Reshaping a nanobody against a DUF1858 protein

A phenylalanine in the short C-terminal tail is the most distinctive residue of this site on the DUF1858 domain-containing protein from Zhenpiania hominis. Beside it lie helices rich in charged side chains. The binder is a 126-residue nanobody. Every structure and outcome here is a computer prediction, and none has been measured.

Target sequence: MKKITREMLVCDILDINPQLEEIFIAHGMNCMGCPGSNAETLADAAEGHDVDLKKLLEDLNKANEFQA

Starting nanobody: EVQLLESGGGLVQAGDSLRLSCAASGRTFITLIIGWFRQAPGKEREFVAAISPSSGRTYYADSVKGRFTISRDNAKNTVYLQMNSLKPEDTAIYYCAAAILEPGEDDDGNDIVIYWGQGTQVTVSS

Modelled complex:
């Protein structure tokens, strides 16, 4: 199981596990289909949406147990 | 707090169909993702199918696409897995699992918690 880190691109995270889009939505990051937003790191995306990166990482790694 | 209860497993012949159910119960909660995993003897647990209740989007492992259909009951936190054209290689314990959004310990937000059911056996004989 690949651990999700702050340096990973959002698009790569969603390529690994598309179900994780629900975690982003739960944190208020709803426009994840845009090419520009998918090309940024998790840390940059969290900053741009005023999201707590530590909490987001914890939730993503918990939900990543649902690997497709 | 939340309990997942699987049902519908059993012994069938190759080519048969089965329908699994997963009922979620407990205090107030929001289901973000709910789906099915399976584990055959001597193998790691693998993803089968999932649904996101809010969007209705469904996800399937390549090995079951076209044969299995996941759905949910509009009125309840119940998810179904319709398994058609079953093969001996589908033999496994099937687990329901869900990512649940629950109120946190304090007032600064909600927590995401992963719940697992106890499993239901599906056996497909040739």
């Amino acid at each position: 199981m690949k651990k999700i880190t702050r340096e990973m691109l959002v698009c790569d995270i969603l390529d690994i596990n598309p179900q994780l889009e629900e975690i982003f939505i739960a944190h208020g990051m709803n426009c994840m289909g845009c090419p520009g937003s998918n090309a940024e790191t998790l840390a940059d995306a969290a900053e741009g949406h005023d999201v707590d990166l530590k909490k987001l990482l914890e939730d993503l790694n918990k939900a990543n147990e649902f690997q497709a | 707090e939340v309990q997942l209860l699987e049902s519908g497993g059993g012994l069938v012949q190759a080519g048969d169909s089965l329908r699994l159910s997963c009922a979620a119960s407990g205090r107030t909660f929001i289901t973000l993702i709910i789906g099915w995993f399976r584990q055959a003897p001597g193998k790691e647990r693998e993803f089968v199918a999932a649904i996101s209740p809010s969007s209705g989007r469904t996800y399937y492992a390549d090995s079951v696409k076209g044969r299995f259909t996941i759905s949910r009951d509009n009125a309840k936190n119940t998810v179904y897995l319709q398994m058609n054209s079953l093969k001996p290689e589908d033999t496994a314990i099937y687990y329901c699992a869900a990512a649940i959004l629950e109120p946190g310990e304090d007032d600064d937000g909600n927590d995401i918690v992963i719940y697992w059911g106890q499993g239901t056996q599906v056996t497909v004989s040739s």

Numbering runs sequentially along each chain, with no antibody scheme. At the start, the nanobody's I33, F37, A97 and I114 surround that phenylalanine, target F66. CDR2 faces target P18 to E22, while CDR3 reaches target K55, D59 and K62. Each round makes substitutions in the parent, the best nanobody so far.

The first round pairs A50P and S55R in CDR2, where A50 grazes target Q19 and S55 grazes target E22. Predicted binding is weaker. The model cannot place the variant reliably, so there are no new contacts to explain the loss, and neither substitution can be singled out.

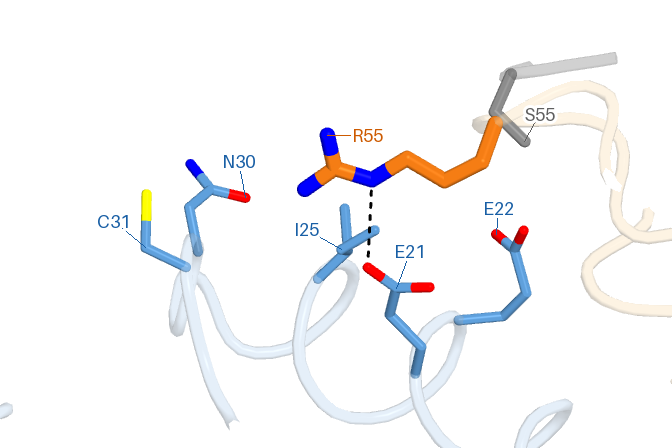
S55R near target E21, E22 and I25, with the old side chain in gray, the new one in orange and target residues in blue. Dashes in these pictures mark polar contacts in a single prediction; the text goes by what most predictions agree on, which may be fewer bonds.

Next come S52P, R57P and A98V. S52 rests on target E22, R57 forms a salt bridge with target E21, and A98 brushes target F66. The set is predicted to be damaging and yields no dependable structure. Proline restricts the backbone and lacks an amide hydrogen, so a pair of them may distort CDR2.

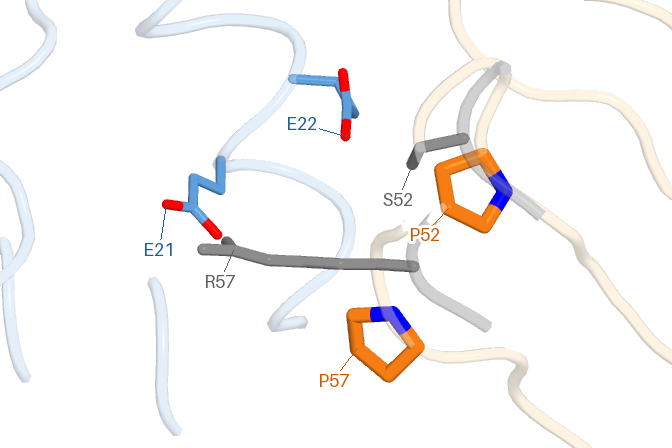
S52P and R57P with target E21 and E22.

In CDR3, D111A replaces an aspartate paired with target K55. I112V shortens a residue that lies against target I23 and D59 and makes a backbone hydrogen bond to target K62. Both together are predicted to be tolerated, with no clear gain, so the parent stays. V112 keeps those contacts, while A111 holds none. The salt bridge seems dispensable, perhaps because water competes for exposed charges.

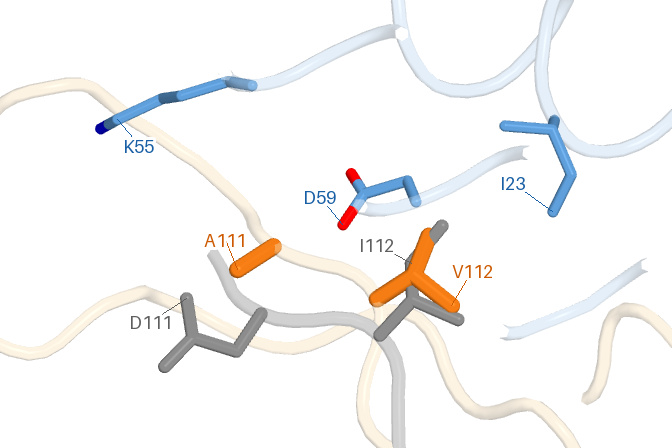
I112V and D111A with target I23, K55 and D59.

Round four combines I33V and S52L. I33, in CDR1, spans target Q19, E22 and F66, and S52 also meets target E22. This is expected to reduce affinity, and the binding mode becomes uncertain. Valine may leave a gap, or leucine may crowd a place that suits serine.

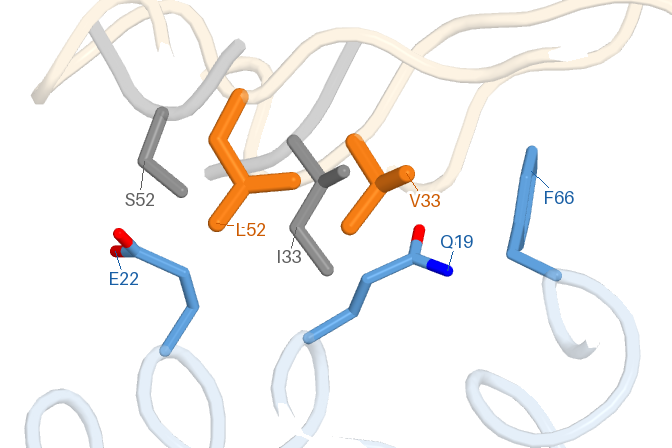
I33V and S52L with target Q19, E22 and F66.

R57T, Y59F and N110D follow. R57 pairs with target E21, Y59 lies over target P18 and Q19, and N110 only skims target K55. Predicted binding is about unchanged, and the parent is retained. T57 loses the salt bridge and I33 slips off target E22, but F59 packs as tyrosine did and D110 remains marginal. The ring at 59 appears to matter more than its hydroxyl here.

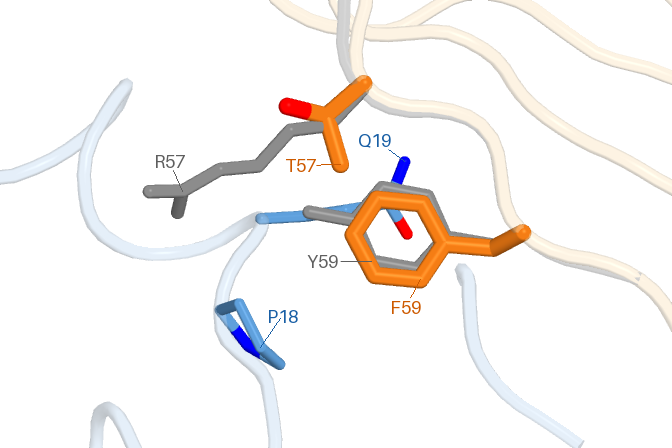
Y59F and R57T with target P18 and Q19, the old binder overlaid on the new pose.

Round six tries S55G, A97P and I114A. S55 is at the fringe of target E22, A97 touches target F66, and I114 leans on target K62 and F66. The combination is predicted to be damaging, with no trustworthy pose. Trimming I114 removes nonpolar surface beside the target's ring, and proline may disturb the strand leading into CDR3.

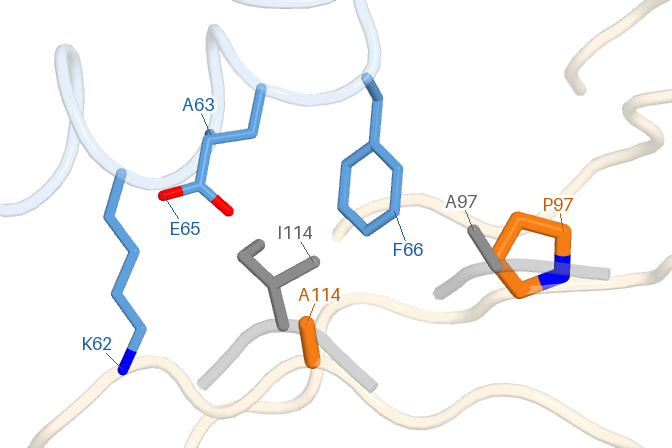
I114A and A97P with target K62, A63, E65 and F66.

I33E and S52R put charges at two positions that contact target E22, with I33 also covering target Q19 and F66. Predicted binding is much weaker. No clear complex emerges, but a glutamate between an aromatic ring and another glutamate is probably costly, and arginine may be too long for position 52.

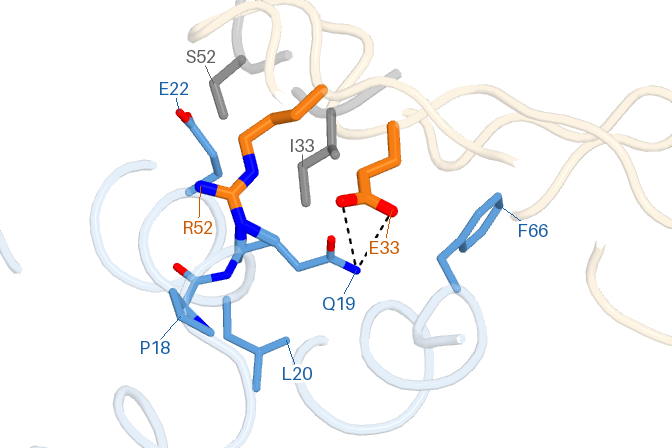
I33E and S52R with target Q19, E22 and F66.

Round eight enlarges two side chains through L32W and A97L. L32 lightly touches target E22, I23 and A26, and A97 sits against target F66. The pair is expected to reduce affinity sharply, and its placement is unresolved. Leucine may take up room that the target's ring needs, and tryptophan may fit poorly against the helix.

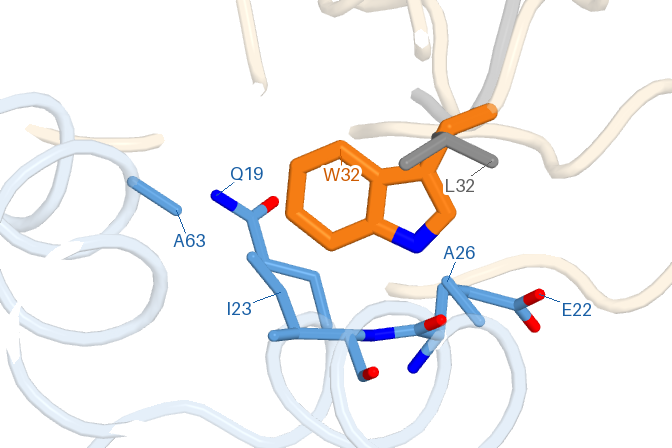
L32W with target E22, I23 and A26.

L32F changes the same lightly engaged leucine, now with A99H at a residue that just reaches target F66. These are predicted to be severely damaging. Without a reliable structure, crowding by the added rings is only a guess, but a light contact need not mean there is room to spare.

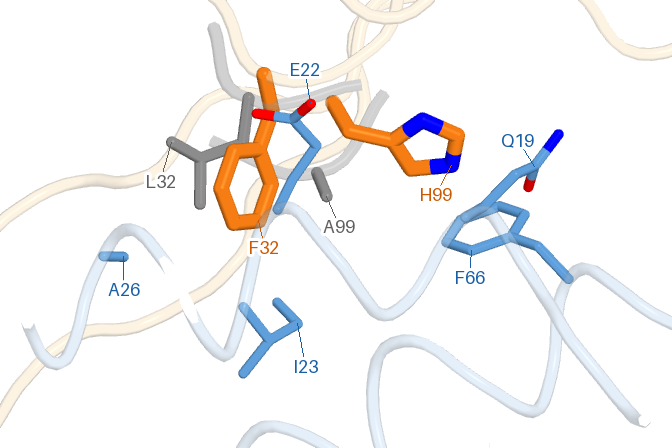
L32F and A99H with target E22, I23, A26 and F66.

Round ten joins L32Y to I112F. Both old side chains meet target I23, L32 only faintly, and I112 also engages target D59 and K62. Predicted binding is weaker, and the model settles on no firm arrangement. Rigid rings converging on one patch may be hard to accommodate.

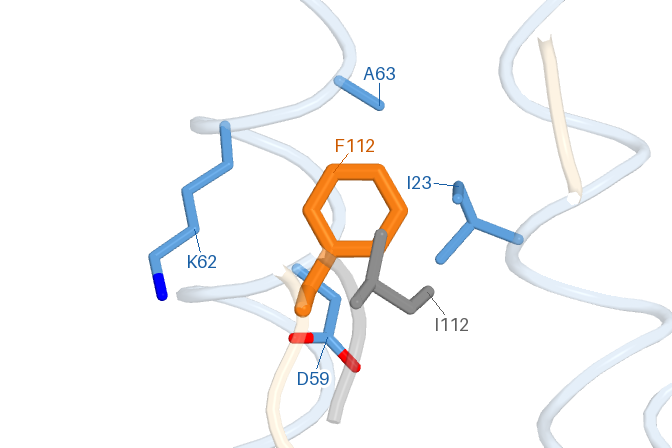
I112F with target I23, D59, K62 and A63.

L32P and S52D alter the leucine skirting target E22, I23 and A26 and the serine resting on target E22. A large loss of affinity is expected. The pose is again doubtful. Aspartate could repel the target's glutamate, while proline could bend CDR1 out of shape.

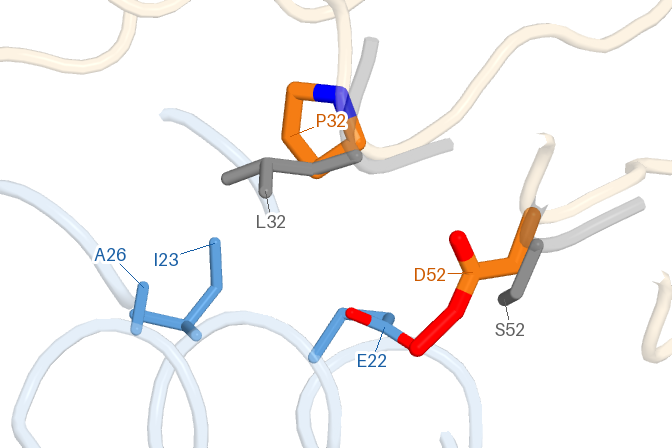
S52D and L32P with target E22, I23 and A26.

Round twelve makes L32I, A97D and I112E. L32 borders target I23, A97 contacts target F66, and I112 lies on target I23 and D59. Predicted binding is far weaker, with no credible pose. The acids are likelier causes than the conservative change at 32, since one would face an aromatic ring and the other an aspartate.

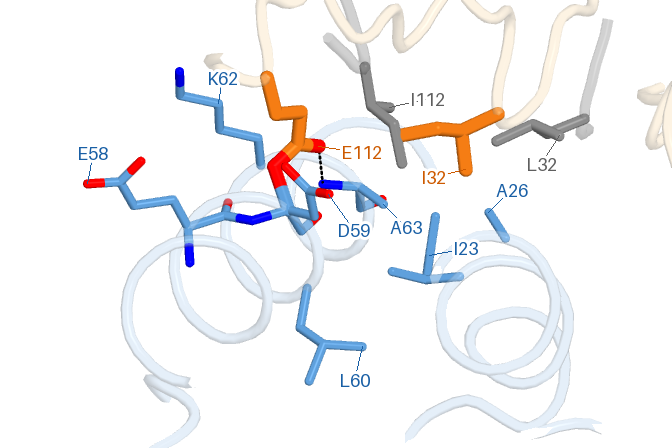
I112E and L32I with target I23, A26, D59 and K62.

I33R and A97Y then replace two neighbors of target F66, while D111E lengthens the partner of target K55. The trio is predicted to be strongly damaging. Its contacts cannot be read reliably, though added charge and bulk plausibly spoil the nonpolar pocket around the ring.

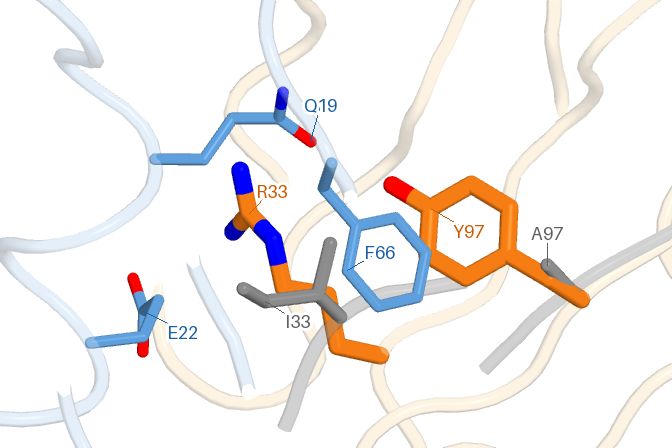
I33R and A97Y with target Q19, E22 and F66, the variant overlaid on the earlier design's pose.

Round fourteen brings S55R, R57L and V113D. S55 grazes target E22, R57 pairs with target E21, and V113 has no lasting contact. This set is predicted to be advantageous and becomes the parent. R55 forms salt bridges with target E21 and E22 and lies along target E21 and I25. L57 makes no steady contact, and D113 pairs with target K62. Better charge matching is the likely reason, though the credit cannot be divided. S55R also appears in the first round, where R57 is still present and A50P accompanies it, so context seems to matter.

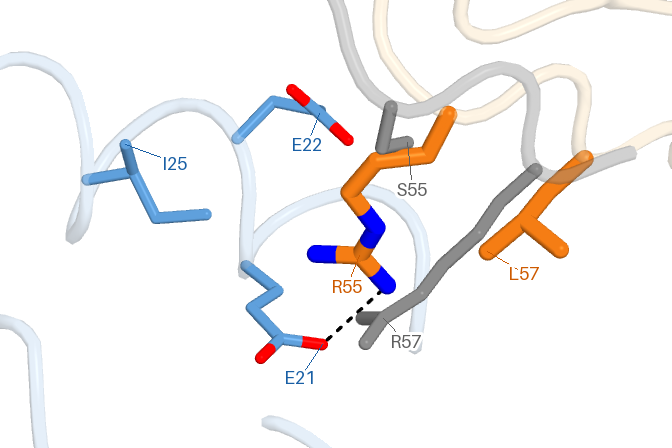
S55R and R57L with target E21, E22 and I25.

On this parent, L32V and I33F revisit CDR1, where L32 skims target E22, I23 and A26 and I33 packs against target Q19, E22 and F66. They are expected to reduce affinity greatly and give no dependable pose. Smaller, larger and charged replacements of I33 have all come with losses, suggesting a close fit, although none is tested alone.

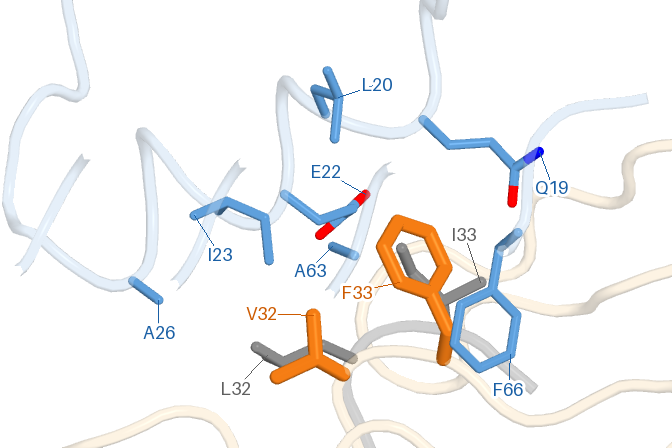
I33F and L32V with target Q19, E22, I23 and F66.

Round sixteen pairs P53W with I112M. P53 has no regular target partner, while I112 contacts target I23, D59 and K62. Predicted binding is stronger, and both substitutions are carried forward. M112 gives up target I23, packs against target D59 and K62, and keeps the backbone hydrogen bond. W53 only brushes target E22, but S54 gains a backbone hydrogen bond to that glutamate as R55 loses its salt bridge there. Removing proline may let CDR2 settle differently, or flexible methionine may better follow the lysine's hydrocarbon stem.

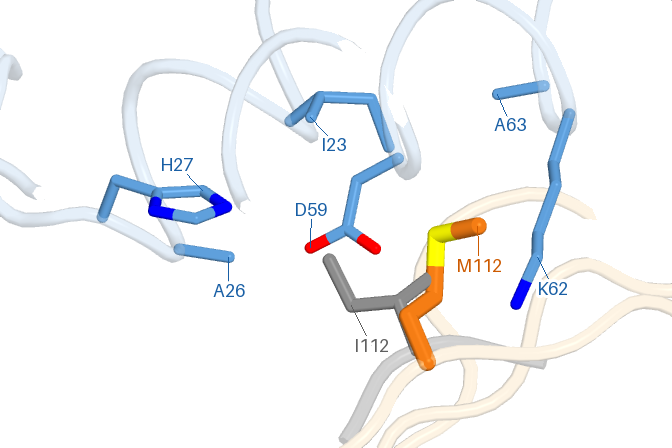
I112M with target I23, D59 and K62.

I34M and A50P come next. I34 has no persistent target contact, and A50 now lightly touches target Q19 and F66. The pair is expected to enhance affinity greatly and is kept. P50 packs against both of those residues, while M34 just reaches target F66. S52 and L57 gain backbone hydrogen bonds to target Q19, and L57 also meets target E21. In exchange, L32 loses packing on target A26 and S52 loses a hydrogen bond to target E22. Proline plausibly fills a small gap and positions CDR2. Given the first round, however, any benefit from it may depend on M34 or the other substitutions now present.

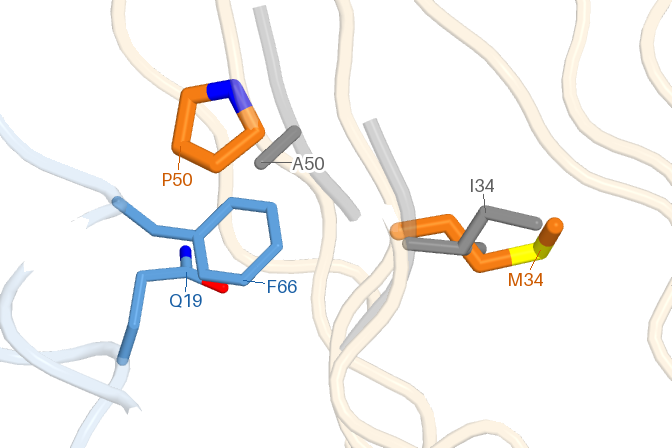
A50P and I34M with target Q19 and F66.

This last parent is the best design overall, carrying I34M, A50P, P53W, S55R, R57L, I112M and V113D. Its interface is modelled with confidence, and its predicted binding is far stronger than that of the starting nanobody.

Final nanobody: EVQLLESGGGLVQAGDSLRLSCAASGRTFITLIMGWFRQAPGKEREFVAPISWSRGLTYYADSVKGRFTISRDNAKNTVYLQMNSLKPEDTAIYYCAAAILEPGEDDDGNDMDIYWGQGTQVTVSS

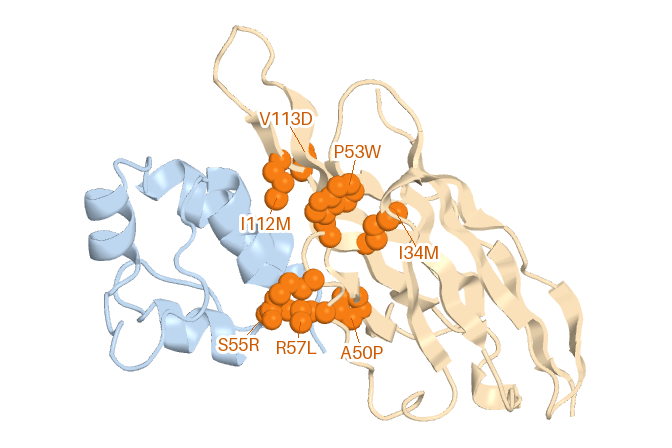
The final complex, with the target in pale blue, the binder in pale orange and side chains that differ from the start as orange spheres.

The predictions favor a close, nonpolar pocket for target F66, built from the nanobody's I33, F37, F47, P50 and a small A97. In CDR2 they favor small polar residues at 52 and 54, hydrogen bonds from the loop's backbone to target Q19 and E22, and a ring at 59. An arginine at 55 facing target E21 suits them when accompanied by leucine at 57. In CDR3 they favor an aliphatic residue or methionine at 112, with D113 and I114 flanking target K62, while the salt bridge to target K55 looks optional.

They disfavor designs that put charge or bulk at 33 and 97, replace L32 or S52, or place an acid or ring at 112. Because every round changes several residues, these are patterns across combinations, and a substitution found in a losing set can still belong in a winning one.